Binding an acidic, aromatic surface on CcdA with an antibody Fv

How does an antibody grip a surface where glutamates lie among exposed aromatic rings? Carboxylates need polar partners to replace the water they lose, while rings favor close nonpolar contact. This site on the cytochrome C biogenesis protein CcdA presents both. Every structure and binding effect described here is computed, not measured.

Target sequence: MLENYLQVITTTENKDTAEEIAQKIVAKRLAACVQIVGPIISTYWWHNKIEKIEEWLCLIKTKKELYSELESTIIEMHPYEVPEVIALPLVTGSKDYLKWLEDNTDNKK

Starting Fv: VH: EVQLVQSGAEVKKPGASVKVSCKASGYTSTLKGIHWVRQAPGQGLEWIGYIFPGHDKTTYRRKFQGRVTMTADTSTSTVYMELSSLRSEDTAVYYCARFVRGWYVDREAYWGQGTLVTVSS VL: DVQVTQSPSSLSASVGDRVTITCRSSQSLQKGYKRVGFSWYLHKPGKAPQLLIYEVSLRASGVPDRFSGSGSGTDFTLTISSLQPEDFATYYCQQDQNFGVTFGQGTKVEIK

In silico complex, binder last:
Amino acid sequence: MLENYLQVITTTENKDTAEEIAQKIVAKRLAACVQIVGPIISTYWWHNKIEKIEEWLCLIKTKKELYSELESTIIEMHPYEVPEVIALPLVTGSKDYLKWLEDNTDNKK
Amino acid sequence: EVQLVQSGAEVKKPGASVKVSCKASGYTSTLKGIHWVRQAPGQGLEWIGYIFPGHDKTTYRRKFQGRVTMTADTSTSTVYMELSSLRSEDTAVYYCARFVRGWYVDREAYWGQGTLVTVSS
Amino acid sequence: DVQVTQSPSSLSASVGDRVTITCRSSQSLQKGYKRVGFSWYLHKPGKAPQLLIYEVSLRASGVPDRFSGSGSGTDFTLTISSLQPEDFATYYCQQDQNFGVTFGQGTKVEIK
């Protein structure tokens, strides 16, 4: 039951791209909700220096059975050559929220 | 490794249209954004526009708005650039290009071999 | 539209010379913690353009150390420290900070 729900994470270079991804995946019922957080600062090694860039974070509520189509949709839209698309399982959640998540996503089985 | 292969040279009369194809290989199935750039004889590089099929996004330079149409066939990883109402000043080599984008990867540029379009009376 | 203006339009130089080409953007290209979408290309007749420098100062793969880029804001420079026979070509600056792209008018580097 609870192993059926995911929070999927992706990041984008600007807010408009995050909003366009969110619009598409909610409209296709591949996600019940997308929360956009930004700007965030990503810190990483780049050409032997530690670099910082601004990004926008998408927190995506969905079902495990939709992940493959969700991932493909995000990757097709994403401007990055190698975008971050990762999934975290929902260990638990409130009963009414999980029902809402189920009711607002595609029931492809 | 990404390769872009364009359709062959074309000769057109003023007022006609031309449709140039650009087939991408070296990727499994995901077609990213493709730019079109041209160079007329004795002139510099001129950007025409950009198509990103997976994002449903197309942007044309204002100069070409109304005369250019870019489309894609994602099943064949091919994009098309159609330029209508051709004039002699549209004689140029037309390039498709992929400019790799991402904060975690080095930028690279992949260019097609170019397609000569000649517009003559 | 962001315009980029390149100078000089042409120059004559000898093998071994230091060559400097400048490019000015009509708008500042720096905005917070964002990479600067500014590049330099080499172009020879009958060949596709070749990326030399991206993000102002990073050399593309396989580009010799004699090529360097610098600049910020609106003013950018390509330097060739010691010109070689294969470097006689036309050079273009390019901005692509957003999805729109603009090229400079080009600088033809000719043998003296």

H: and L: mark the binder's heavy and light chains, and residues without a prefix belong to the target. Numbering is sequential along each chain. Each variant is compared with the baseline, the best design so far.

We begin with H:F52Y in CDR-H2, where the phenylalanine rests against M77, H78 and P79 at the end of a target helix. The variant is predicted to behave as a compromised binder. No reliable pose emerges, so we can only infer that the added hydroxyl suits this patch poorly.

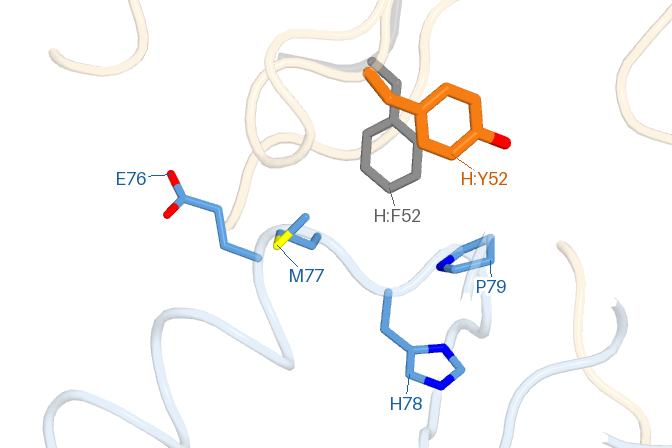
H:F52Y beside target M77, H78 and P79, with the old side chain gray, the new one orange and the target blue. The close-ups each come from a single predicted structure, whose polar contacts are dashed; the text counts only contacts that most of the models share.

H:Y27F/L:Y33A changes two tyrosines. H:Y27 has no lasting target contact, while L:Y33 in CDR-L1 lies against I41, K52 and I53 and pairs its backbone with that of E54. Incorporating both mutations is expected to leave affinity about the same. Alanine keeps the backbone hydrogen bond and H:W103 gains a bond to E55, so the light-chain ring appears dispensable in this setting. The baseline stays.

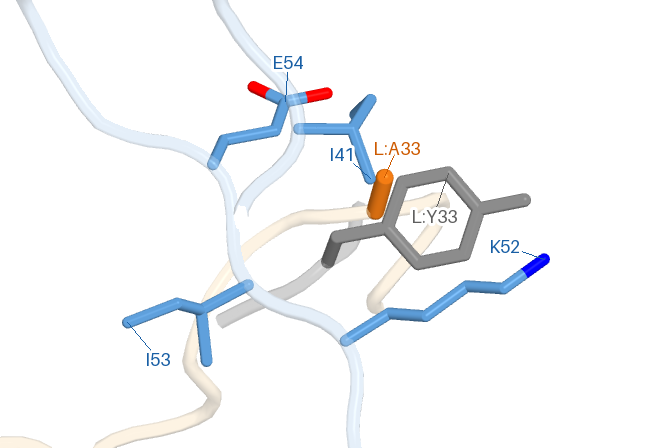
L:Y33A with target I41, K52, I53 and E54.

H:H55Y replaces a CDR-H2 histidine that touches E20 and M77, hydrogen bonding to the former and to the backbone of the latter. What it does, basically, is reduce predicted binding. The pose is uncertain, but tyrosine may be too long to fit against these helices.

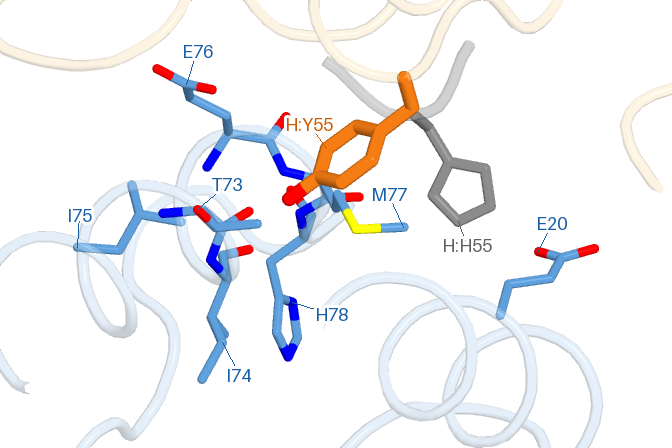
H:H55Y overlaid on the baseline pose, near target E20, M77 and H78.

L:G37Y puts a ring on a CDR-L1 glycine that makes no consistent contact. The change seems to help greatly in the model, and this becomes the baseline. The tyrosine lies against E13 and hydrogen bonds to it, plausibly filling unused space while satisfying a carboxylate. CDR-H3 also adjusts, bringing H:Y104 onto V82 and H:V105 onto E81.

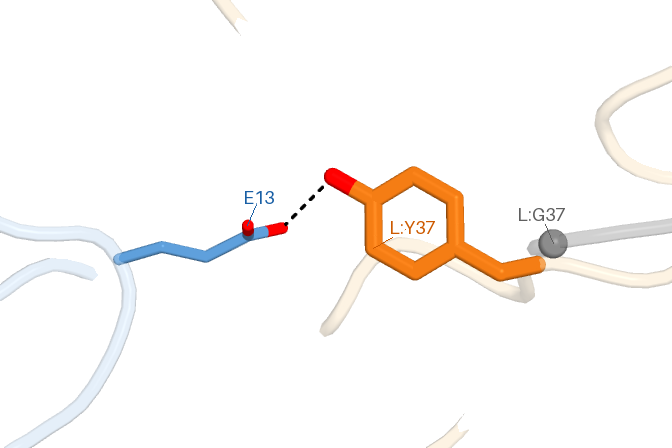
L:G37Y with target E13.

H:K57N/H:R101L/L:Y33H alters a lysine paired with E20, a CDR-H3 arginine that touches Y80 and bonds backbone to backbone with E81, and the tyrosine over I41 and K52 to E54. Predicted engagement wanes sharply, with no dependable pose. Removing two positive charges at an acidic site is a plausible cause, though the mutations are not separated.

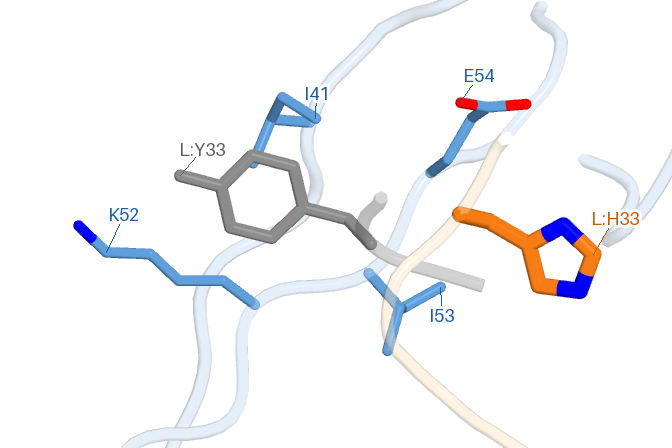
L:Y33H overlaid on the baseline pose, with target I41 and K52 to E54.

In H:F52Y/H:G102W/H:V105W, the original phenylalanine covers M77 to P79, the glycine grazes Y80, and the valine touches E81 and makes a backbone hydrogen bond with W46. The variant is predicted to behave as a severely compromised binder. Both tryptophans find partners, including Y44 and W46, but the pose shifts, breaking the H:R98 salt bridge and the H:R101 backbone bond to E81. The added bulk seems to displace more useful interactions than it creates.

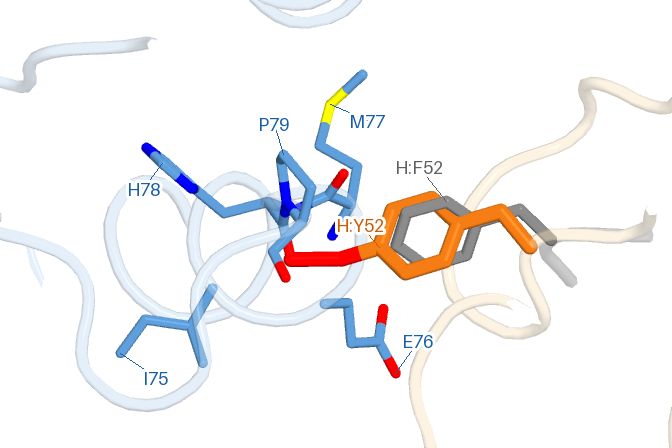
H:F52Y with target I75 to P79.

H:Y104K/H:R107T/L:N98F replaces a tyrosine on V82, an arginine that touches W46 and pairs with E51, and an asparagine brushing N14. Incorporating them is expected to leave affinity essentially unaltered, and they are not kept. H:K104 meets Y44 and pairs with E55, H:T107 touches E81, and L:F98 finds no steady partner. One salt bridge may compensate for the other.

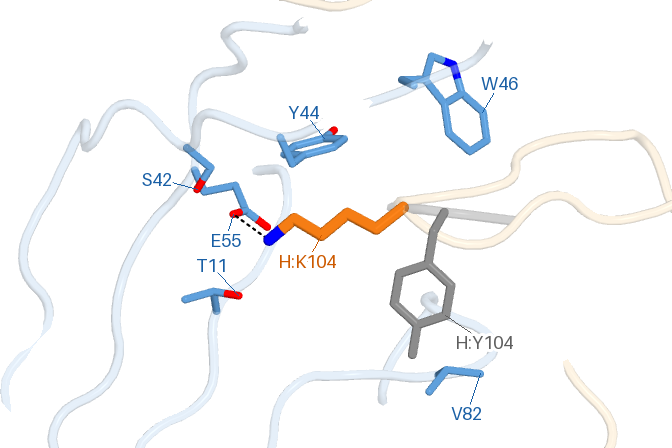
H:Y104K among target Y44, W46, E55 and V82.

H:R101Y/H:W103F changes the arginine beside Y80 and E81, along with a tryptophan that covers Y44 and Y80 and hydrogen bonds to E55. What this pair does is greatly reduce predicted binding. Without a trustworthy pose, contacts cannot explain the loss, although a positive charge has again been removed.

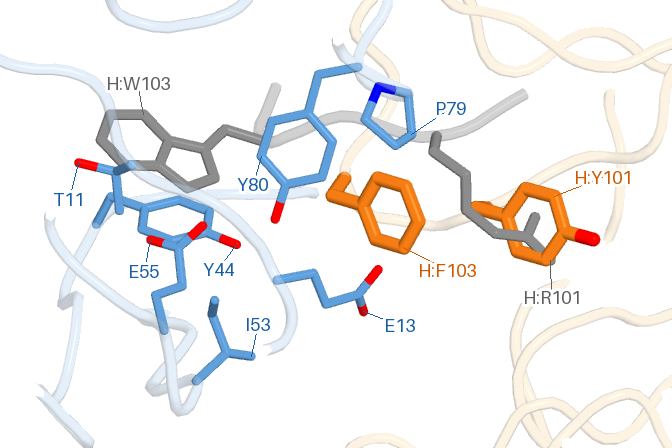
H:R101Y/H:W103F overlaid on the baseline pose, near target E13, Y44, E55 and Y80.

H:R98I/H:G102Y replaces the arginine paired with E81 and the glycine skimming Y80. The change seems to hurt badly in the model, which settles on no clear pose. Either the lost salt bridge or crowding within CDR-H3 could be responsible, since glycine permits turns that larger residues resist.

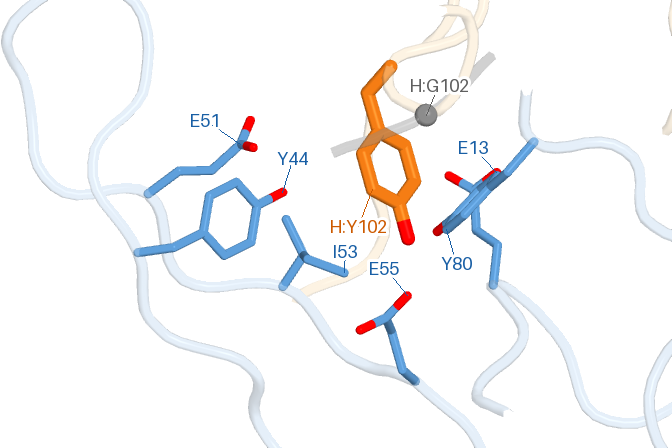
H:G102Y overlaid on the baseline pose, near target E13, Y44, I53 and Y80.

H:H55I/L:K34R/L:L58I alters the histidine at E20 and M77, a lysine that links E54 with the E13 backbone, and a CDR-L2 leucine on W46. Predicted engagement wanes. The isoleucines keep nonpolar contacts, but L:R34 only grazes E54, and H:K57 loses its salt bridge to E20. Arginine evidently preserves the charge without preserving the geometry, which may contribute.

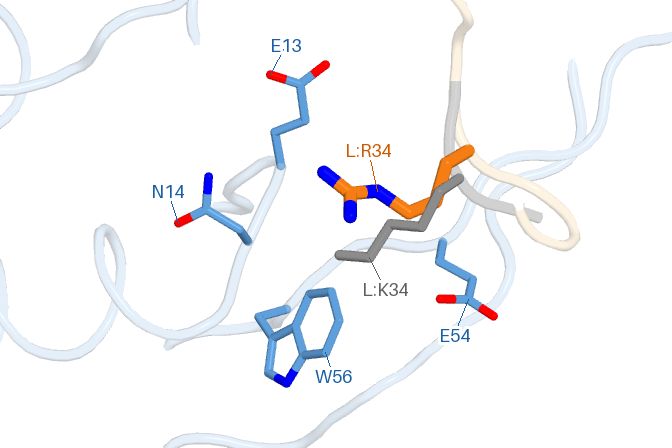
L:K34R with target E13, N14, E54 and W56.

H:D56Y/H:R107W/L:Y33E replaces the salt-bridge partners of K24 and E51, plus the tyrosine alongside E54. The variant is predicted to behave as a much poorer binder. H:Y56 still touches K24, but the other two new residues hold no stable contact. Lost charge pairs and an extra carboxylate near E54 are likely burdens.

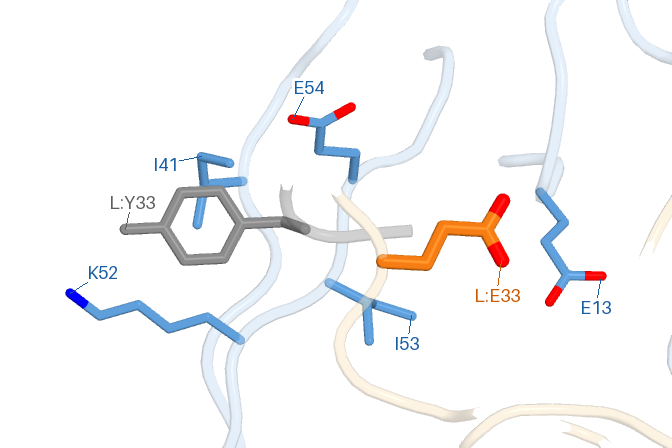
L:Y33E with target E13, I41 and K52 to E54.

H:R101Y/L:Y33R exchanges residue types between the arginine at Y80 and E81 and the tyrosine over I41 and K52 to E54. Incorporating the pair is expected to reduce affinity steeply, and no reliable pose results. Net charge is unchanged, so placement probably matters. Each variant that replaces H:R101 fares much worse, though none changes it alone.

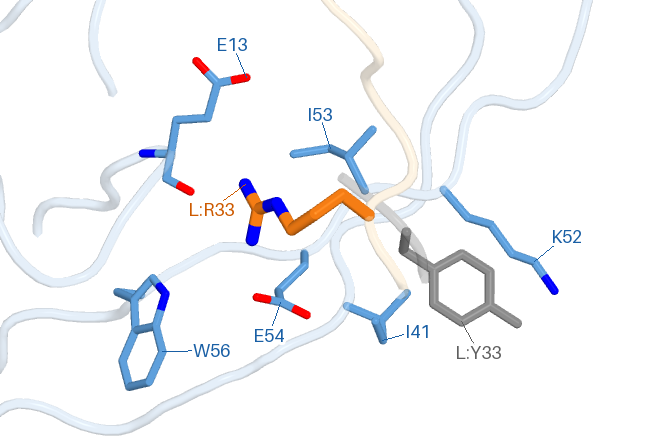
L:Y33R overlaid on the baseline pose, near target I41 and K52 to E54.

H:T30K/L:K34Y/L:Y54L changes a threonine on E76, the lysine linking E13 and E54, and a framework tyrosine that touches W46 and hydrogen bonds to H47. The change seems to hurt predicted binding. H:K30 reaches I75 and E76 and L:Y34 lies along K52 to E54, but L:L54 loses contact and L:Y33 gives up its backbone bond. The new packing apparently does not repay the missing polar interactions.

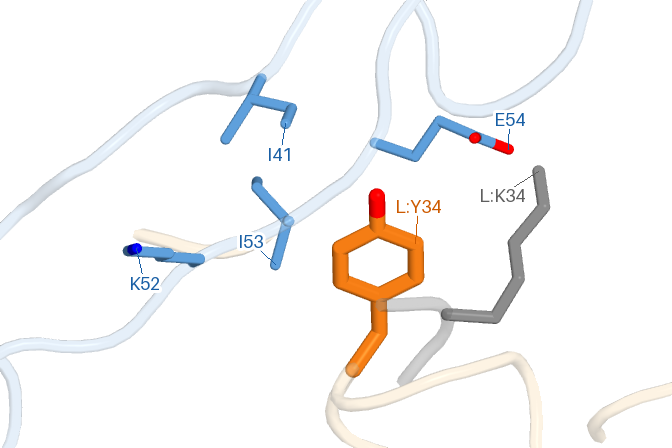
L:K34Y with target I41 and K52 to E54, the baseline binder overlaid on the new pose.

H:V105R alone replaces the CDR-H3 valine that sits against E81 and makes a backbone bond with W46. Modelled engagement wanes. The arginine merely brushes W46 and V82 and forms no salt bridge with E81. A compact side chain probably fits better here, despite the nearby negative charge.

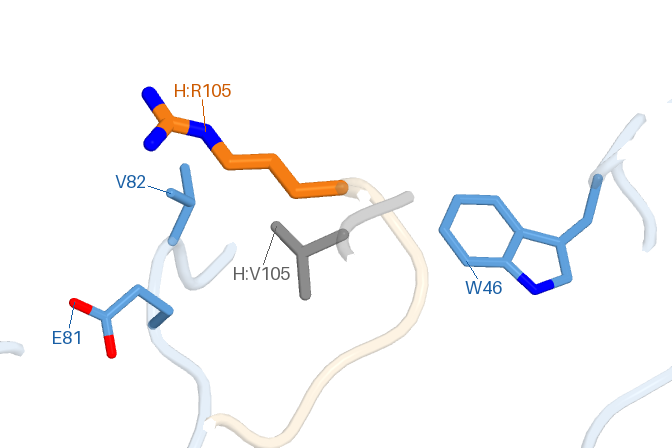
H:V105R with target W46, E81 and V82.

H:W103P removes the indole that covers Y44 and Y80 and bonds to E55. The variant is predicted to behave much like the baseline, which stays. Proline loses the hydrogen bonds to E55 and W46 but still touches both tyrosines, suggesting that a small nonpolar ring is enough.

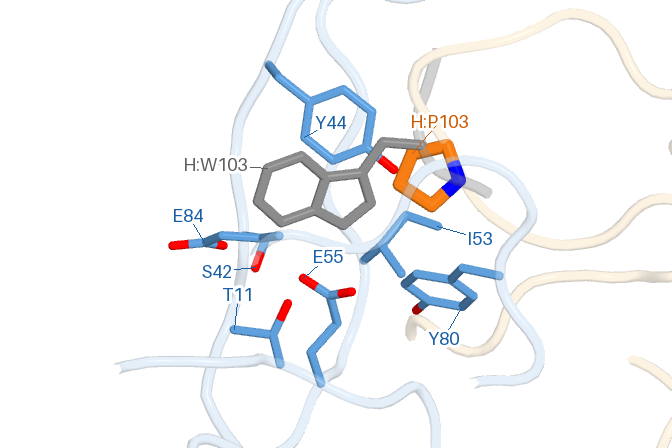
H:W103P among target Y44, I53, E55 and Y80.

H:H55L/H:V100T/H:W103P combines that tryptophan replacement with changes to the histidine at E20 and M77 and a valine on E81. Incorporating all three is expected to boost affinity, and they enter the baseline. Leucine rests on E20 and M77 without hydrogen bonding, threonine stays against E81, proline meets Y44 and Y80, and L:F99 gains contact with P79. Since proline alone is about neutral, the gain probably involves one or both of the other mutations. Leucine may suit the helices better than isoleucine does, but neither is tested alone.

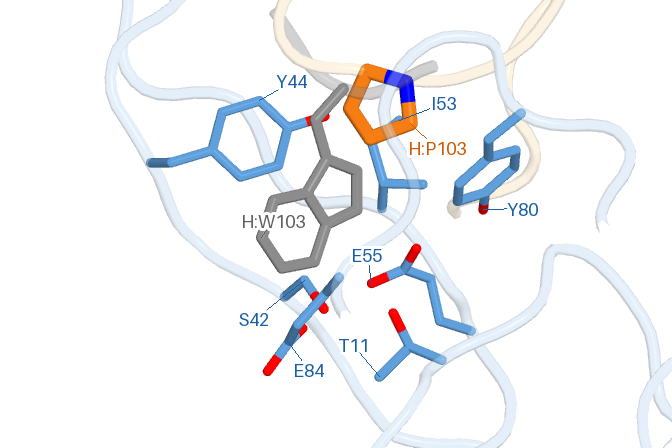
H:W103P, one of this variant's mutations, near target Y44, E55 and Y80.

H:G33I/L:L58Y changes a CDR-H1 glycine with no regular contact and the leucine now touching H47. What the pair does, basically, is boost predicted binding, and both are kept. Isoleucine just reaches P79 and tyrosine lies against H47, while H:K57 settles onto E20 and H:D106 onto W46. The direct contacts change little, so the benefit may come from positioning neighbors.

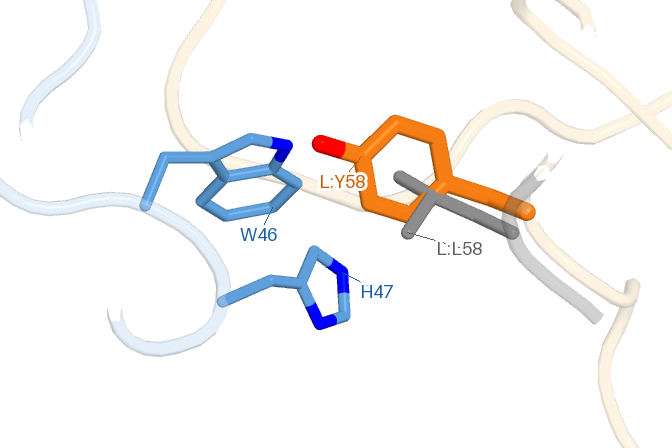
L:L58Y with target W46 and H47.

The best design carries H:G33I/H:H55L/H:V100T/H:W103P and L:G37Y/L:L58Y. It is predicted to bind far better than the start, with a confidently modelled interface.

Final Fv: VH: EVQLVQSGAEVKKPGASVKVSCKASGYTSTLKIIHWVRQAPGQGLEWIGYIFPGLDKTTYRRKFQGRVTMTADTSTSTVYMELSSLRSEDTAVYYCARFTRGPYVDREAYWGQGTLVTVSS VL: DVQVTQSPSSLSASVGDRVTITCRSSQSLQKGYKRVYFSWYLHKPGKAPQLLIYEVSYRASGVPDRFSGSGSGTDFTLTISSLQPEDFATYYCQQDQNFGVTFGQGTKVEIK

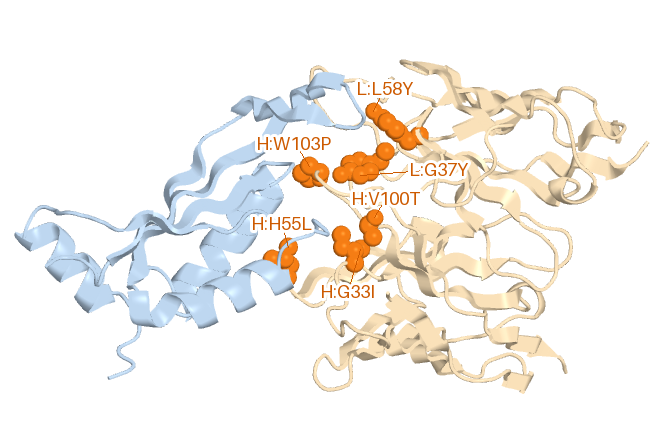
The final complex, with the target pale blue, the binder pale orange and side chains that differ from the start as orange spheres.

The predictions favor well-placed partners for the target's charges: H:R98 at E81, H:K57 at E20, H:D56 at K24, L:K34 at E54, and H:R101 at E13 and the E81 backbone. Support for these comes from combined mutations. The clearest single gain is L:Y37, a ring with a hydroxyl for E13.

Between the charges, they favor side chains of measured size: phenylalanine at H:52 against M77 to P79, and compact residues at H:102 and H:105. Proline suffices at H:103 against Y44 and Y80. Leucine at H:55, threonine at H:100, isoleucine at H:33 and tyrosine at L:58 are favored within their combinations. The predictions argue against tyrosine at H:52 or H:55, bulky additions at the CDR-H3 tip, and giving up salt bridges merely to gain packing.